Substitutions in a nanobody designed against a CdvA-like coiled-coil protein

The target was a CdvA-like coiled-coil domain-containing protein from Thermoprotei.

Target sequence: MIREFSNVKDLIGYIDSKLMDLRKEFGEVIRYVEELRRKAEAQKKISSILTKLGAEARLVTQAVEIDLKSVKIAFNPSAEYELRYYERYIEDLNQKINKLASMRKDLDAVSTELSELPARIIVMLKDDIPDLIILKL

Starting nanobody, numbered sequentially along the chain: EVQLVESGGGLVQPGGSLRLSCVGSGRINSADVMGWYRQAPGQEPEFLARIIGTFLTKYADSVKGRFTISRDLAKSTVYLQMDYLKPEDTAVYYCNANFYEDNDEAWGQGTQVTVSS

Folding the sequences together gives this model.
């Protein structure tokens, strides 16, 4: 996506707003994953007990994954299955937060100088994160 | 204010093991990410490992399979278990904590690790 910002302050405001949203989501997802970890541990204990009682693998047959080419559908997955995907999601969130935070810091160091330029601010965004900032006189 | 104190460094022979501890004060249990870095004299600091929350770990390729990060909230401590140590692991080791809510970062003073035959 390509966006034009009226000034450096508006661009910094966009970055600050995006950081706030990502950090809020990060906290929410971490709390849910802590719940999933407890559930996964309990499921492992149940599976171990049932194996000792001779009831191998019956719980596994109720989870189904359907691959629709462009997307996967997971029906009633185990907590351990969900954890693998949520952990990837958290890593992606963390990388986005770190990139935006570094960018915010770097822009703050030059914001006065950029504000003095009589230039249009055109930003190429990748996944809502600035990839290139174009200053056109 | 958060303070971080590393311990567990020392002299060890090649192939040996050490466990570093980083004890945090204050609000350290609310840190979103904690990690370990090292710096040898005359070199740039090197990322080693980080842990998100208490469970989601990542390692630099140079230490993957040899080092293990863990976190114990009850003790306000993050650990770095270092196995199969090599002379090139000789450095000052630092722990670090990040607080996303207020964009704050804390660093420890460092602990020396020396791997020598």
């Amino acid at each position: 996506m390509i966006r034009e910002f009226s000034n450096v302050k508006d661009l910094i405001g966009y970055i600050d707003s995006k950081l706030m949203d990502l950090r809020k989501e990060f906290g929410e997802v971490i709390r849910y994953v802590e719940e999933l970890r407890r559930k996964a541990e309990a499921q492992k204990k149940i599976s171990s007990i049932l194996t000792k009682l001779g009831a191998e693998a019956r719980l596994v047959t109720q989870a189904v994954e359907i691959d629709l080419k462009s997307v996967k559908i997971a029906f009633n997955p185990s907590a351990e299955y969900e954890l693998r995907y949520y952990e990837r999601y958290i890593e992606d969130l963390n990388q986005k937060i770190n990139k935006l935070a570094s960018m915010r810091k770097d822009l703050d160091a030059v914001s006065t100088e950029l504000s003095e330029l009589p230039a249009r601010i055109i930003v190429m965004l990748k996944d809502d994160i600035p990839d290139l900032i174009i200053l056109k006189l | 204010e958060v303070q971080l104190v590393e311990s567990g460094g020392g002299l060890v022979q090649p192939g040996g093991s050490l466990r570093l501890s980083c004890v945090g004060s204050g609000r350290i249990n609310s840190a979103d990410v904690m990690g370990w870095y090292r710096q040898a004299p005359g070199q740039e600091p090197e990322f080693l490992a980080r842990i998100i929350g208490t469970f989601l770990t990542k390692y630099a390729d140079s230490v993957k399979g040899r080092f293990t990060i863990s976190r114990d909230l009850a003790k306000s401590t993050v650990y770095l278990q270092m196995d199969y140590l090599k002379p090139e692991d000789t450095a000052v080791y630092y722990c670090n904590a990040n607080f996303y809510e207020d964009n704050d970062e804390a660093w420890g003073q460092g602990t020396q690790v020396t791997v020598s035959s």

All structures and binding outcomes here came from prediction, and none was measured.

Mutant 1. With Asn103→Asp in CDR3, the binder was predicted to bind about as well as the starting design. Asn103 had rested against target Arg23 and hydrogen-bonded to it, and Asp kept that contact while forming a salt bridge. The charge pair brought no apparent gain, perhaps because it only replaced an existing polar interaction. Asn103 stayed.

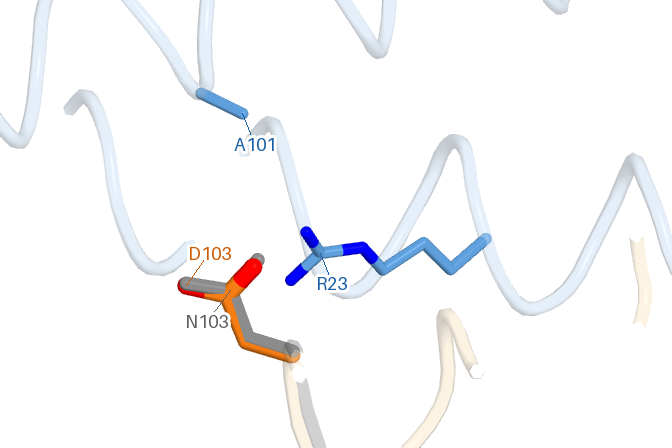
Asn103→Asp near target Arg23 and Ala101, with the old side chain gray, the new one orange and target residues blue. Dashes in these pictures mark polar contacts in a single prediction; a bond that most other predictions lack is treated as absent in the text.

Mutant 2. Benchmarked against the starting design, the combination of Arg50→Asp, Gly53→Leu and Phe55→Tyr in CDR2 with Tyr100→His in CDR3 ranked higher for predicted binding. Position 50 traded a salt bridge with target Glu91 for a hydrogen bond to Asn94. Leu53 reached target Ile30 and Glu34, where glycine had made no lasting contact. Tyr55 gave up phenylalanine's packing on target Val33 and Ile90, kept Arg37, and both touched and hydrogen-bonded to Glu87. His100 retained the packing on target Arg23, Phe26 and Ile97 and the bond to Asn94, but lost the bonds to Asn98 and the Arg23 backbone. Nearby, binder Glu101 gained a salt bridge with target Arg31. No single substitution could be credited, and all four were carried forward as the best design so far.

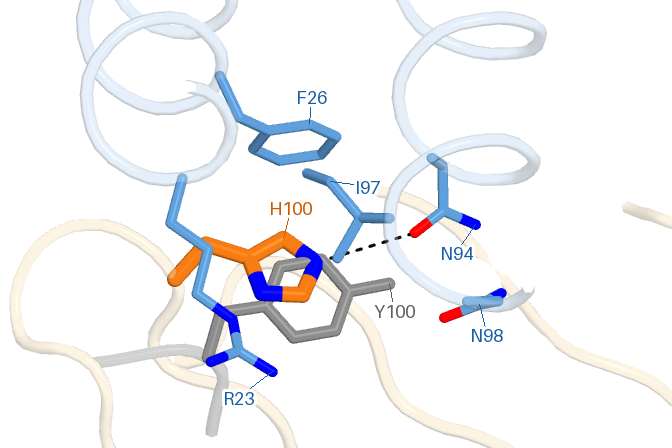
Tyr100→His among target Arg23, Phe26, Asn94, Ile97 and Asn98.

Mutant 3. In this binder, Ile52→Leu in CDR2 reduced predicted binding. Ile52 had nestled against target Ile90, Glu91 and Asn94, whereas Leu touched Phe26 in place of Glu91. The two side chains are equally large and similarly hydrophobic, so the site probably preferred isoleucine's shape, which branches closer to the backbone. Ile52 was retained.

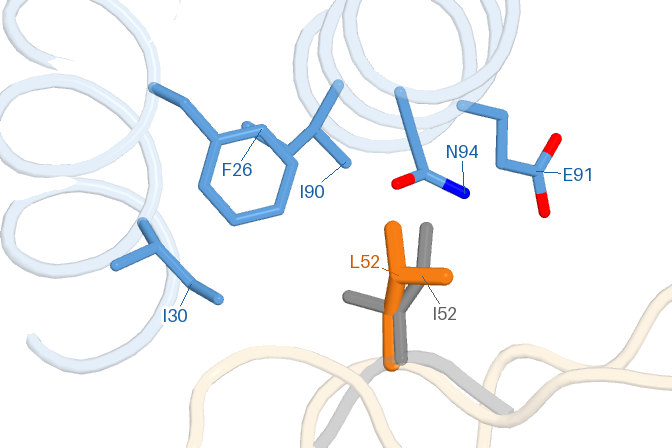
Ile52→Leu with target Phe26, Ile30, Ile90, Glu91 and Asn94.

Mutant 4. Once Glu101→Lys was introduced in CDR3, binding was expected to increase relative to the best design so far. Glu101 had lain against target Gly27 and formed the salt bridge with Arg31, while Lys only grazed Arg23 and Gly27. These contacts did not explain the gain, since a favorable charge pair disappeared and a positive charge arrived near arginines. Lys101 was carried forward.

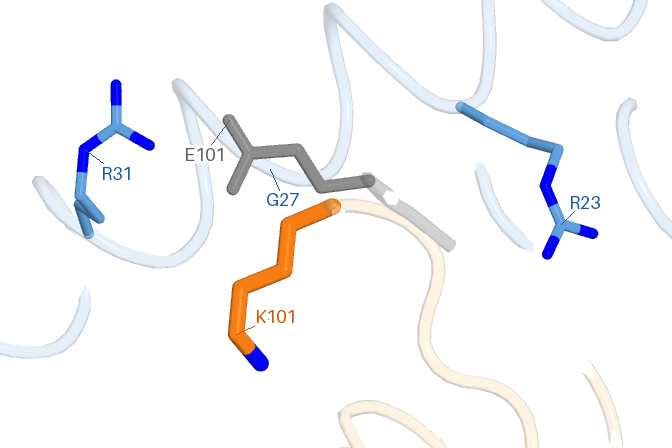
Glu101→Lys near target Arg23, Gly27 and Arg31.

Mutant 5. Predicted binding after Ile52→Tyr was much weaker. Where isoleucine had fitted against target Ile90, Glu91 and Asn94, the tyrosine mutant could not be placed on the target reliably. Together with the leucine result, this suggested a snug CDR2 site that was sensitive to shape and had little room for an aromatic ring. Ile52 stayed.

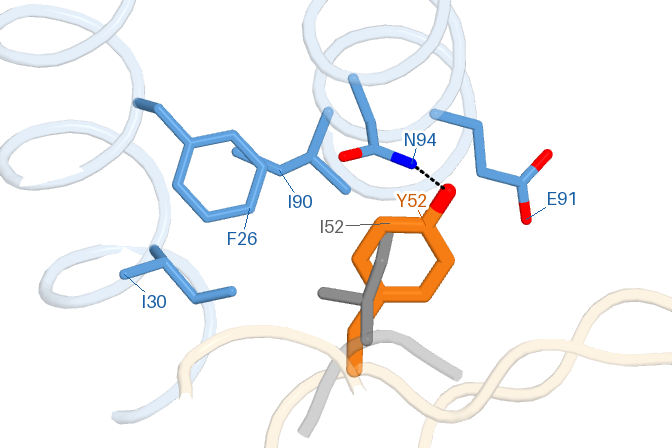
Ile52→Tyr with target Phe26, Ile30, Ile90, Glu91 and Asn94.

Mutant 6. According to the structural model, Leu53→Gly greatly decreased binding. Without a side chain, this CDR2 position no longer covered target Ile30 and Glu34, and binder Asp50 also lost a hydrogen bond it had by then formed with target Asn98. This isolated one substitution from mutant 2 and suggested that leucine supplied useful hydrophobic packing, possibly steadying the loop as well. Leu53 was kept.

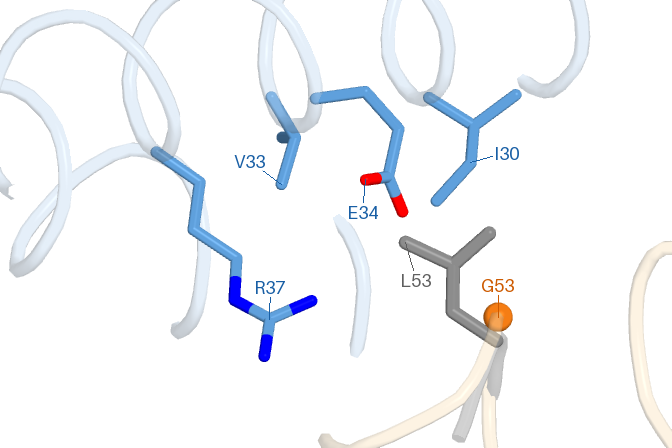
Leu53→Gly facing target Ile30, Val33, Glu34 and Arg37.

Mutant 7. With Asp32→Glu in CDR1, the binder plausibly bound better, going by the prediction. Asp32 had touched only target Phe26, while Glu reached Ile30 as well. The extra methylene presumably let the side chain lie along this hydrophobic patch while keeping its negative charge. Glu32 joined the best design so far.

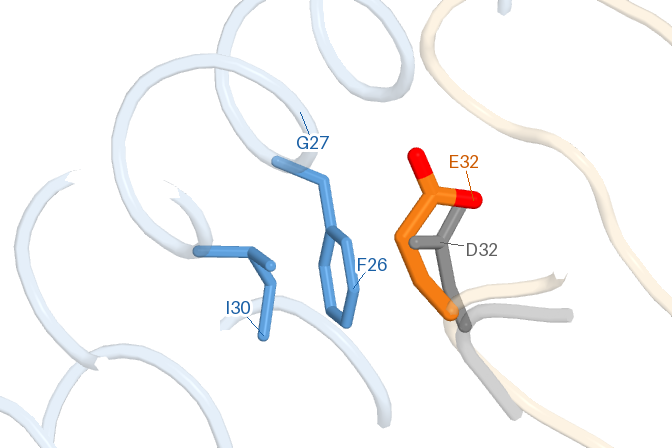
Asp32→Glu beside target Phe26, Gly27 and Ile30.

Mutant 8. Compared with the best design so far, the mutant carrying Glu32→Tyr in CDR1 and Asp50→Ile, Leu53→Ile and Leu56→Ala in CDR2 ranked far lower for predicted binding. No dependable binding orientation emerged, so there were no new contacts to read. Isoleucine could not have made Asp50's hydrogen bonds to target Asn94 and Asn98. The other substitutions altered the side chains covering target Phe26, Ile30, Glu34, Glu87 and Glu91. The loss could not be assigned to any one of them, and none was kept.

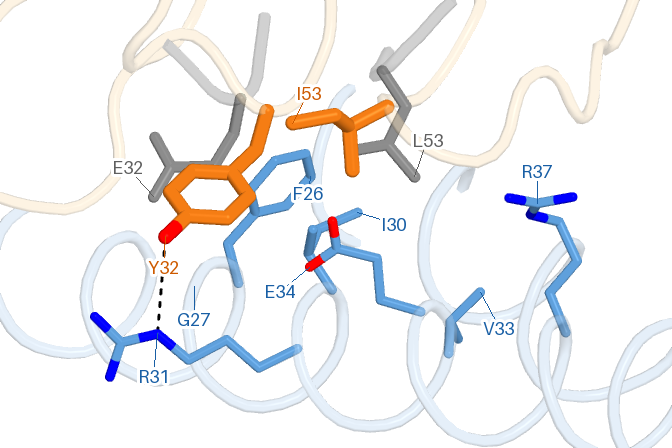
Glu32→Tyr and Leu53→Ile along the target stretch that includes Phe26, Ile30, Glu34 and Arg37.

Mutant 9. Tyr55→Phe sharply reduced this binder's predicted binding. The CDR2 ring still lay against target Arg37 and Glu87, but without the hydroxyl it could not hydrogen-bond to Glu87. Other hydrogen bonds went too: binder Asp50 to target Asn98, and binder Asn98 and His100 to target Arg23. The hydroxyl therefore seemed to help hold the wider interface in position, and Tyr55 remained.

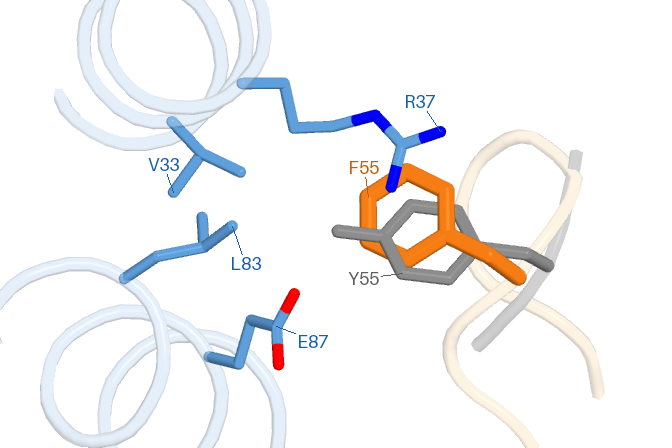
Tyr55→Phe with target Val33, Arg37, Leu83 and Glu87.

Mutant 10. With Glu105→Val in CDR3, binding was expected to stay roughly level with the best design so far. Both side chains only brushed target Arg23. Swapping an acid for a small hydrophobic group probably mattered little because the position lay at the rim of the interface. Glu105 was left in place.

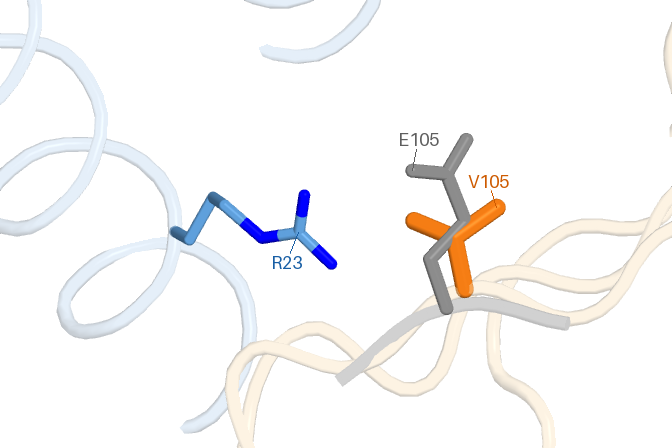
Glu105→Val near target Arg23.

Mutant 11. Binding after Glu32→Asp, Asp50→Arg, Leu53→Gly and Tyr55→Phe was predicted to be much weaker. These returned CDR1 and CDR2 to their starting sequences. Asp32 lost target Ile30, Gly53 lost Ile30 and Glu34, and Arg50 recovered its salt bridge with Glu91 at the cost of the bonds to Asn94 and Asn98. Phe55 spread across target Ile30, Val33, Glu34, Arg37 and Ile90 but left Glu87. That broader packing evidently did not compensate, in keeping with the single substitutions at 32, 53 and 55. The set was discarded.

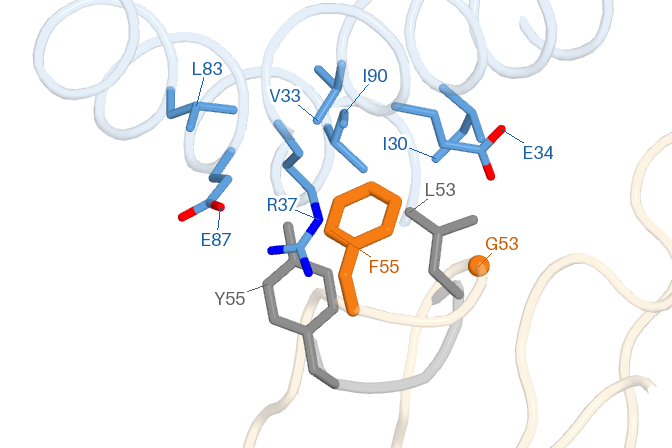
Tyr55→Phe and Leu53→Gly with target Ile30, Val33, Glu34, Arg37, Glu87 and Ile90.

Mutant 12. In the structural model, Leu56→Ala in CDR2 strongly decreased binding. Leucine had spanned target Glu87 and Glu91, whose side-chain stems offer nonpolar surface, while alanine reached only Glu87. Binder Asp50 ended up close to the like charge of target Glu91 and lost its bond to Asn98, and binder Glu32 slipped off target Ile30. Leucine's bulk probably both packed the helix and kept the two acids apart. Leu56 stayed.

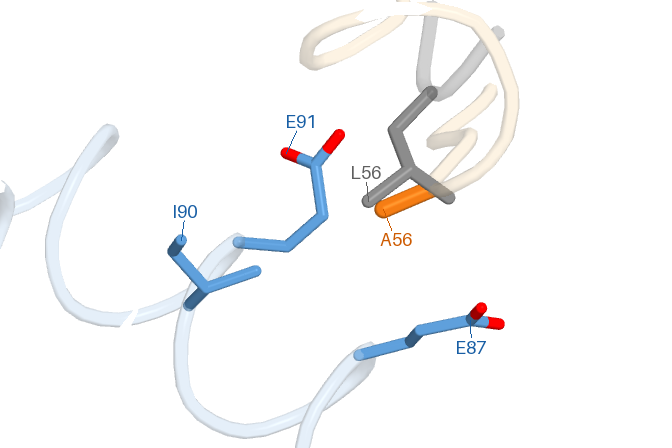
Leu56→Ala against target Glu87, Ile90 and Glu91.

Mutant 13. With His100→Asp in CDR3, the binder was predicted to bind far worse. Histidine had hydrogen-bonded to target Arg23 and packed against Arg23, Phe26 and Ile97, whereas the mutant yielded no trustworthy complex. Aspartate can pair with arginine, but a short, charged side chain was probably a poor replacement for a ring beside Phe26 and Ile97. His100 was retained.

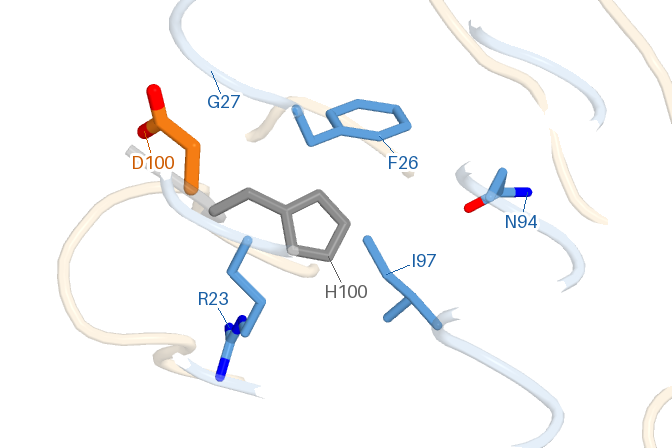
His100→Asp laid onto the earlier design's pose, with target Arg23, Phe26, Gly27, Asn94 and Ile97.

Mutant 14. Set against the best design so far, the Phe99→Ile mutant ranked about equally for predicted binding. Either side chain at this CDR3 position made only glancing contact with target Arg23, although binder Asn103 gained some packing there. Unlike its neighbor at 100, position 99 did not appear to need a ring. Phe99 was left unchanged.

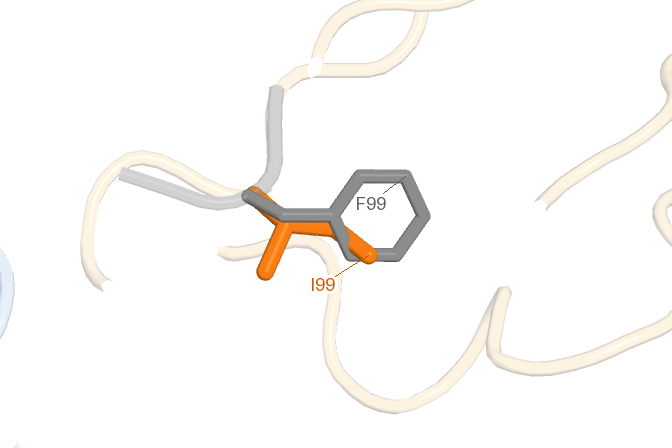
Phe99→Ile, with no target residue close enough to be drawn.

Mutant 15. Together, Glu32→Asp, Leu53→Ala, Tyr55→Phe and Lys101→Glu greatly reduced predicted binding. Asp32 touched only target Phe26, Ala53 kept Ile30 but fell short of Glu34, and Phe55 settled on Val33 and Arg37, away from Glu87. Glu101 merely skimmed target Arg23, without its earlier salt bridge to Arg31. Binder Asp50 also lost its hydrogen bonds to target Asn94 and Asn98. The substitutions at 32, 55 and 101 each restored a residue that had fared worse in a single comparison, so alanine's share was unclear. None was carried forward.

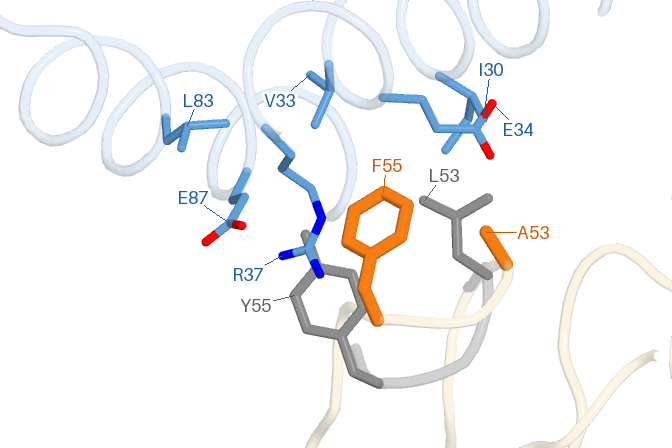
Tyr55→Phe and Leu53→Ala with target Ile30, Val33, Glu34, Arg37, Leu83 and Glu87.

Mutant 16. Once Glu32→Leu was made in CDR1, binding was expected to fall far below that of the best design so far. Leucine touched the same target residues, Phe26 and Ile30, so local contacts did not account for the drop. Farther away, binder Asp50 lost its hydrogen bond to target Asn98, and binder Asn98 and His100 lost theirs to target Arg23. Glutamate's charge or unbranched reach may have helped seat the loops in a way that hydrophobicity alone could not. Glu32 stayed.

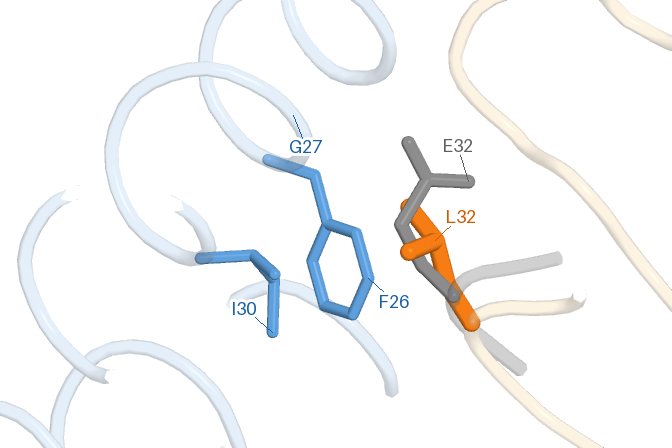
Glu32→Leu beside target Phe26, Gly27 and Ile30.

Mutant 17. After Glu32→Asn, Leu53→Gly, Tyr55→Phe and His100→Leu, which spanned all three CDRs, computed binding was much weaker. The model found no convincing placement for the binder. The mutant lacked the side chain that had covered target Ile30 and Glu34, the hydroxyl that had bonded to Glu87, and the ring that had bonded to Arg23. Gly53 and Phe55 had each been very costly alone, so little could be inferred about Asn32 or Leu100. All four were dropped.

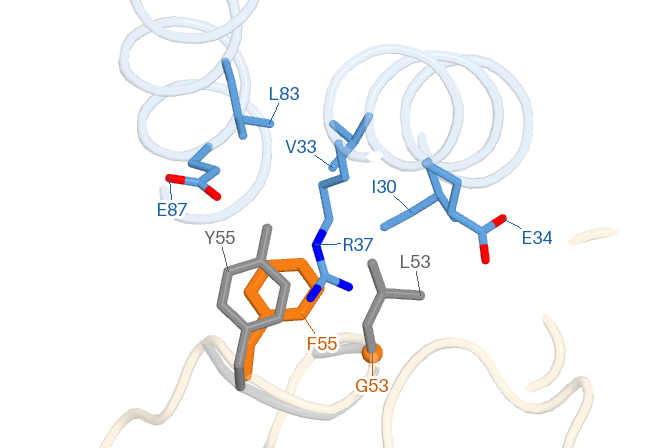
Tyr55→Phe and Leu53→Gly laid onto the earlier design's pose, with target Ile30, Val33, Glu34, Arg37, Leu83 and Glu87.

Mutant 18. According to the structural model, Tyr55→Gly in CDR2 markedly decreased binding. Glycine provided neither the packing on target Arg37 and Glu87 nor the hydrogen bond to Glu87. Binder Thr54 picked up contact with target Val33, while binder Ile52 lost Glu91. Taken with mutant 9, this suggested that the site needed a hydroxyl held out toward Glu87 on a long, rigid side chain. Tyr55 was kept.

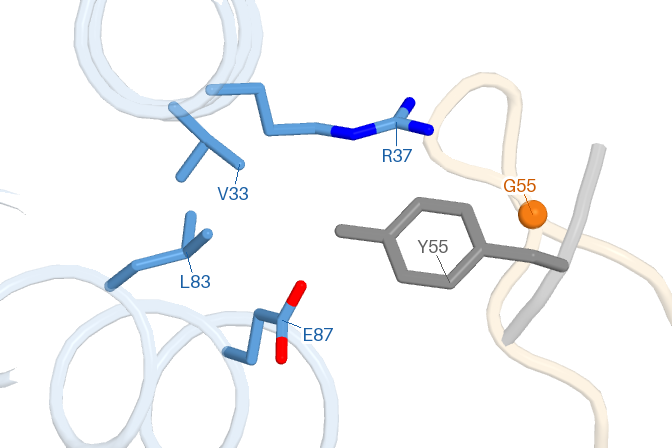
Tyr55→Gly with target Val33, Arg37, Leu83 and Glu87.

The best design overall was mutant 7, which carried Asp32→Glu, Arg50→Asp, Gly53→Leu, Phe55→Tyr, Tyr100→His and Glu101→Lys. Its interface was modelled with confidence, and its predicted binding was far better than that of the starting design.

Final sequence: EVQLVESGGGLVQPGGSLRLSCVGSGRINSAEVMGWYRQAPGQEPEFLADIILTYLTKYADSVKGRFTISRDLAKSTVYLQMDYLKPEDTAVYYCNANFHKDNDEAWGQGTQVTVSS

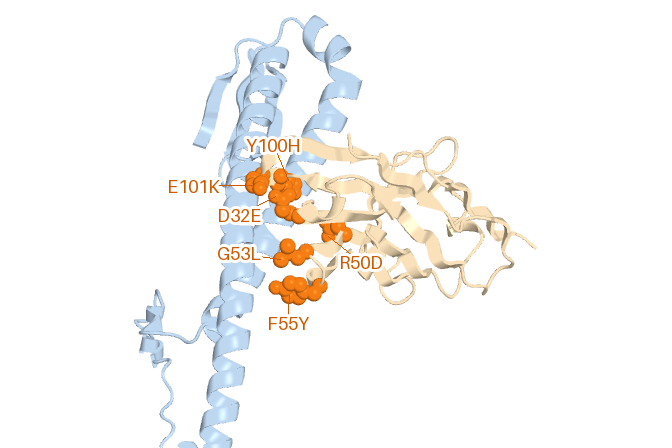
The whole final complex, with the target pale blue, the binder pale orange and the side chains that differ from the start as orange spheres.

The predictions favored a binder that covered two helical stretches of the target, roughly Arg23 to Arg37 and Glu87 to Asn98, with CDR2 carrying much of the interface. There they favored isoleucine's compact shape at 52 against target Phe26, Ile90, Glu91 and Asn94, leucine at 53 over Ile30 and Glu34, and leucine at 56 across Glu87 and Glu91. Position 55 did best as tyrosine, hydrogen-bonded to target Glu87. Binder Asp50 bonded to target Asn94 and Asn98, though it was never tested alone.

In CDR1, the predictions favored glutamate at 32 against target Phe26 and Ile30. In CDR3, they favored histidine over aspartate at 100, beside target Arg23, Phe26 and Ile97, and lysine over glutamate at 101 for reasons the contacts left open. Binder positions 99, 103 and 105 each tolerated the one substitution tried.

The changes they disfavored were reshaping or enlarging position 52, trimming 53, 55 or 56, removing the Tyr55 hydroxyl, and putting leucine at 32 or aspartate at 100. A salt bridge was not in itself a sign of better predicted binding on this target, where close fit and well-placed hydrogen bonds appeared to count for more.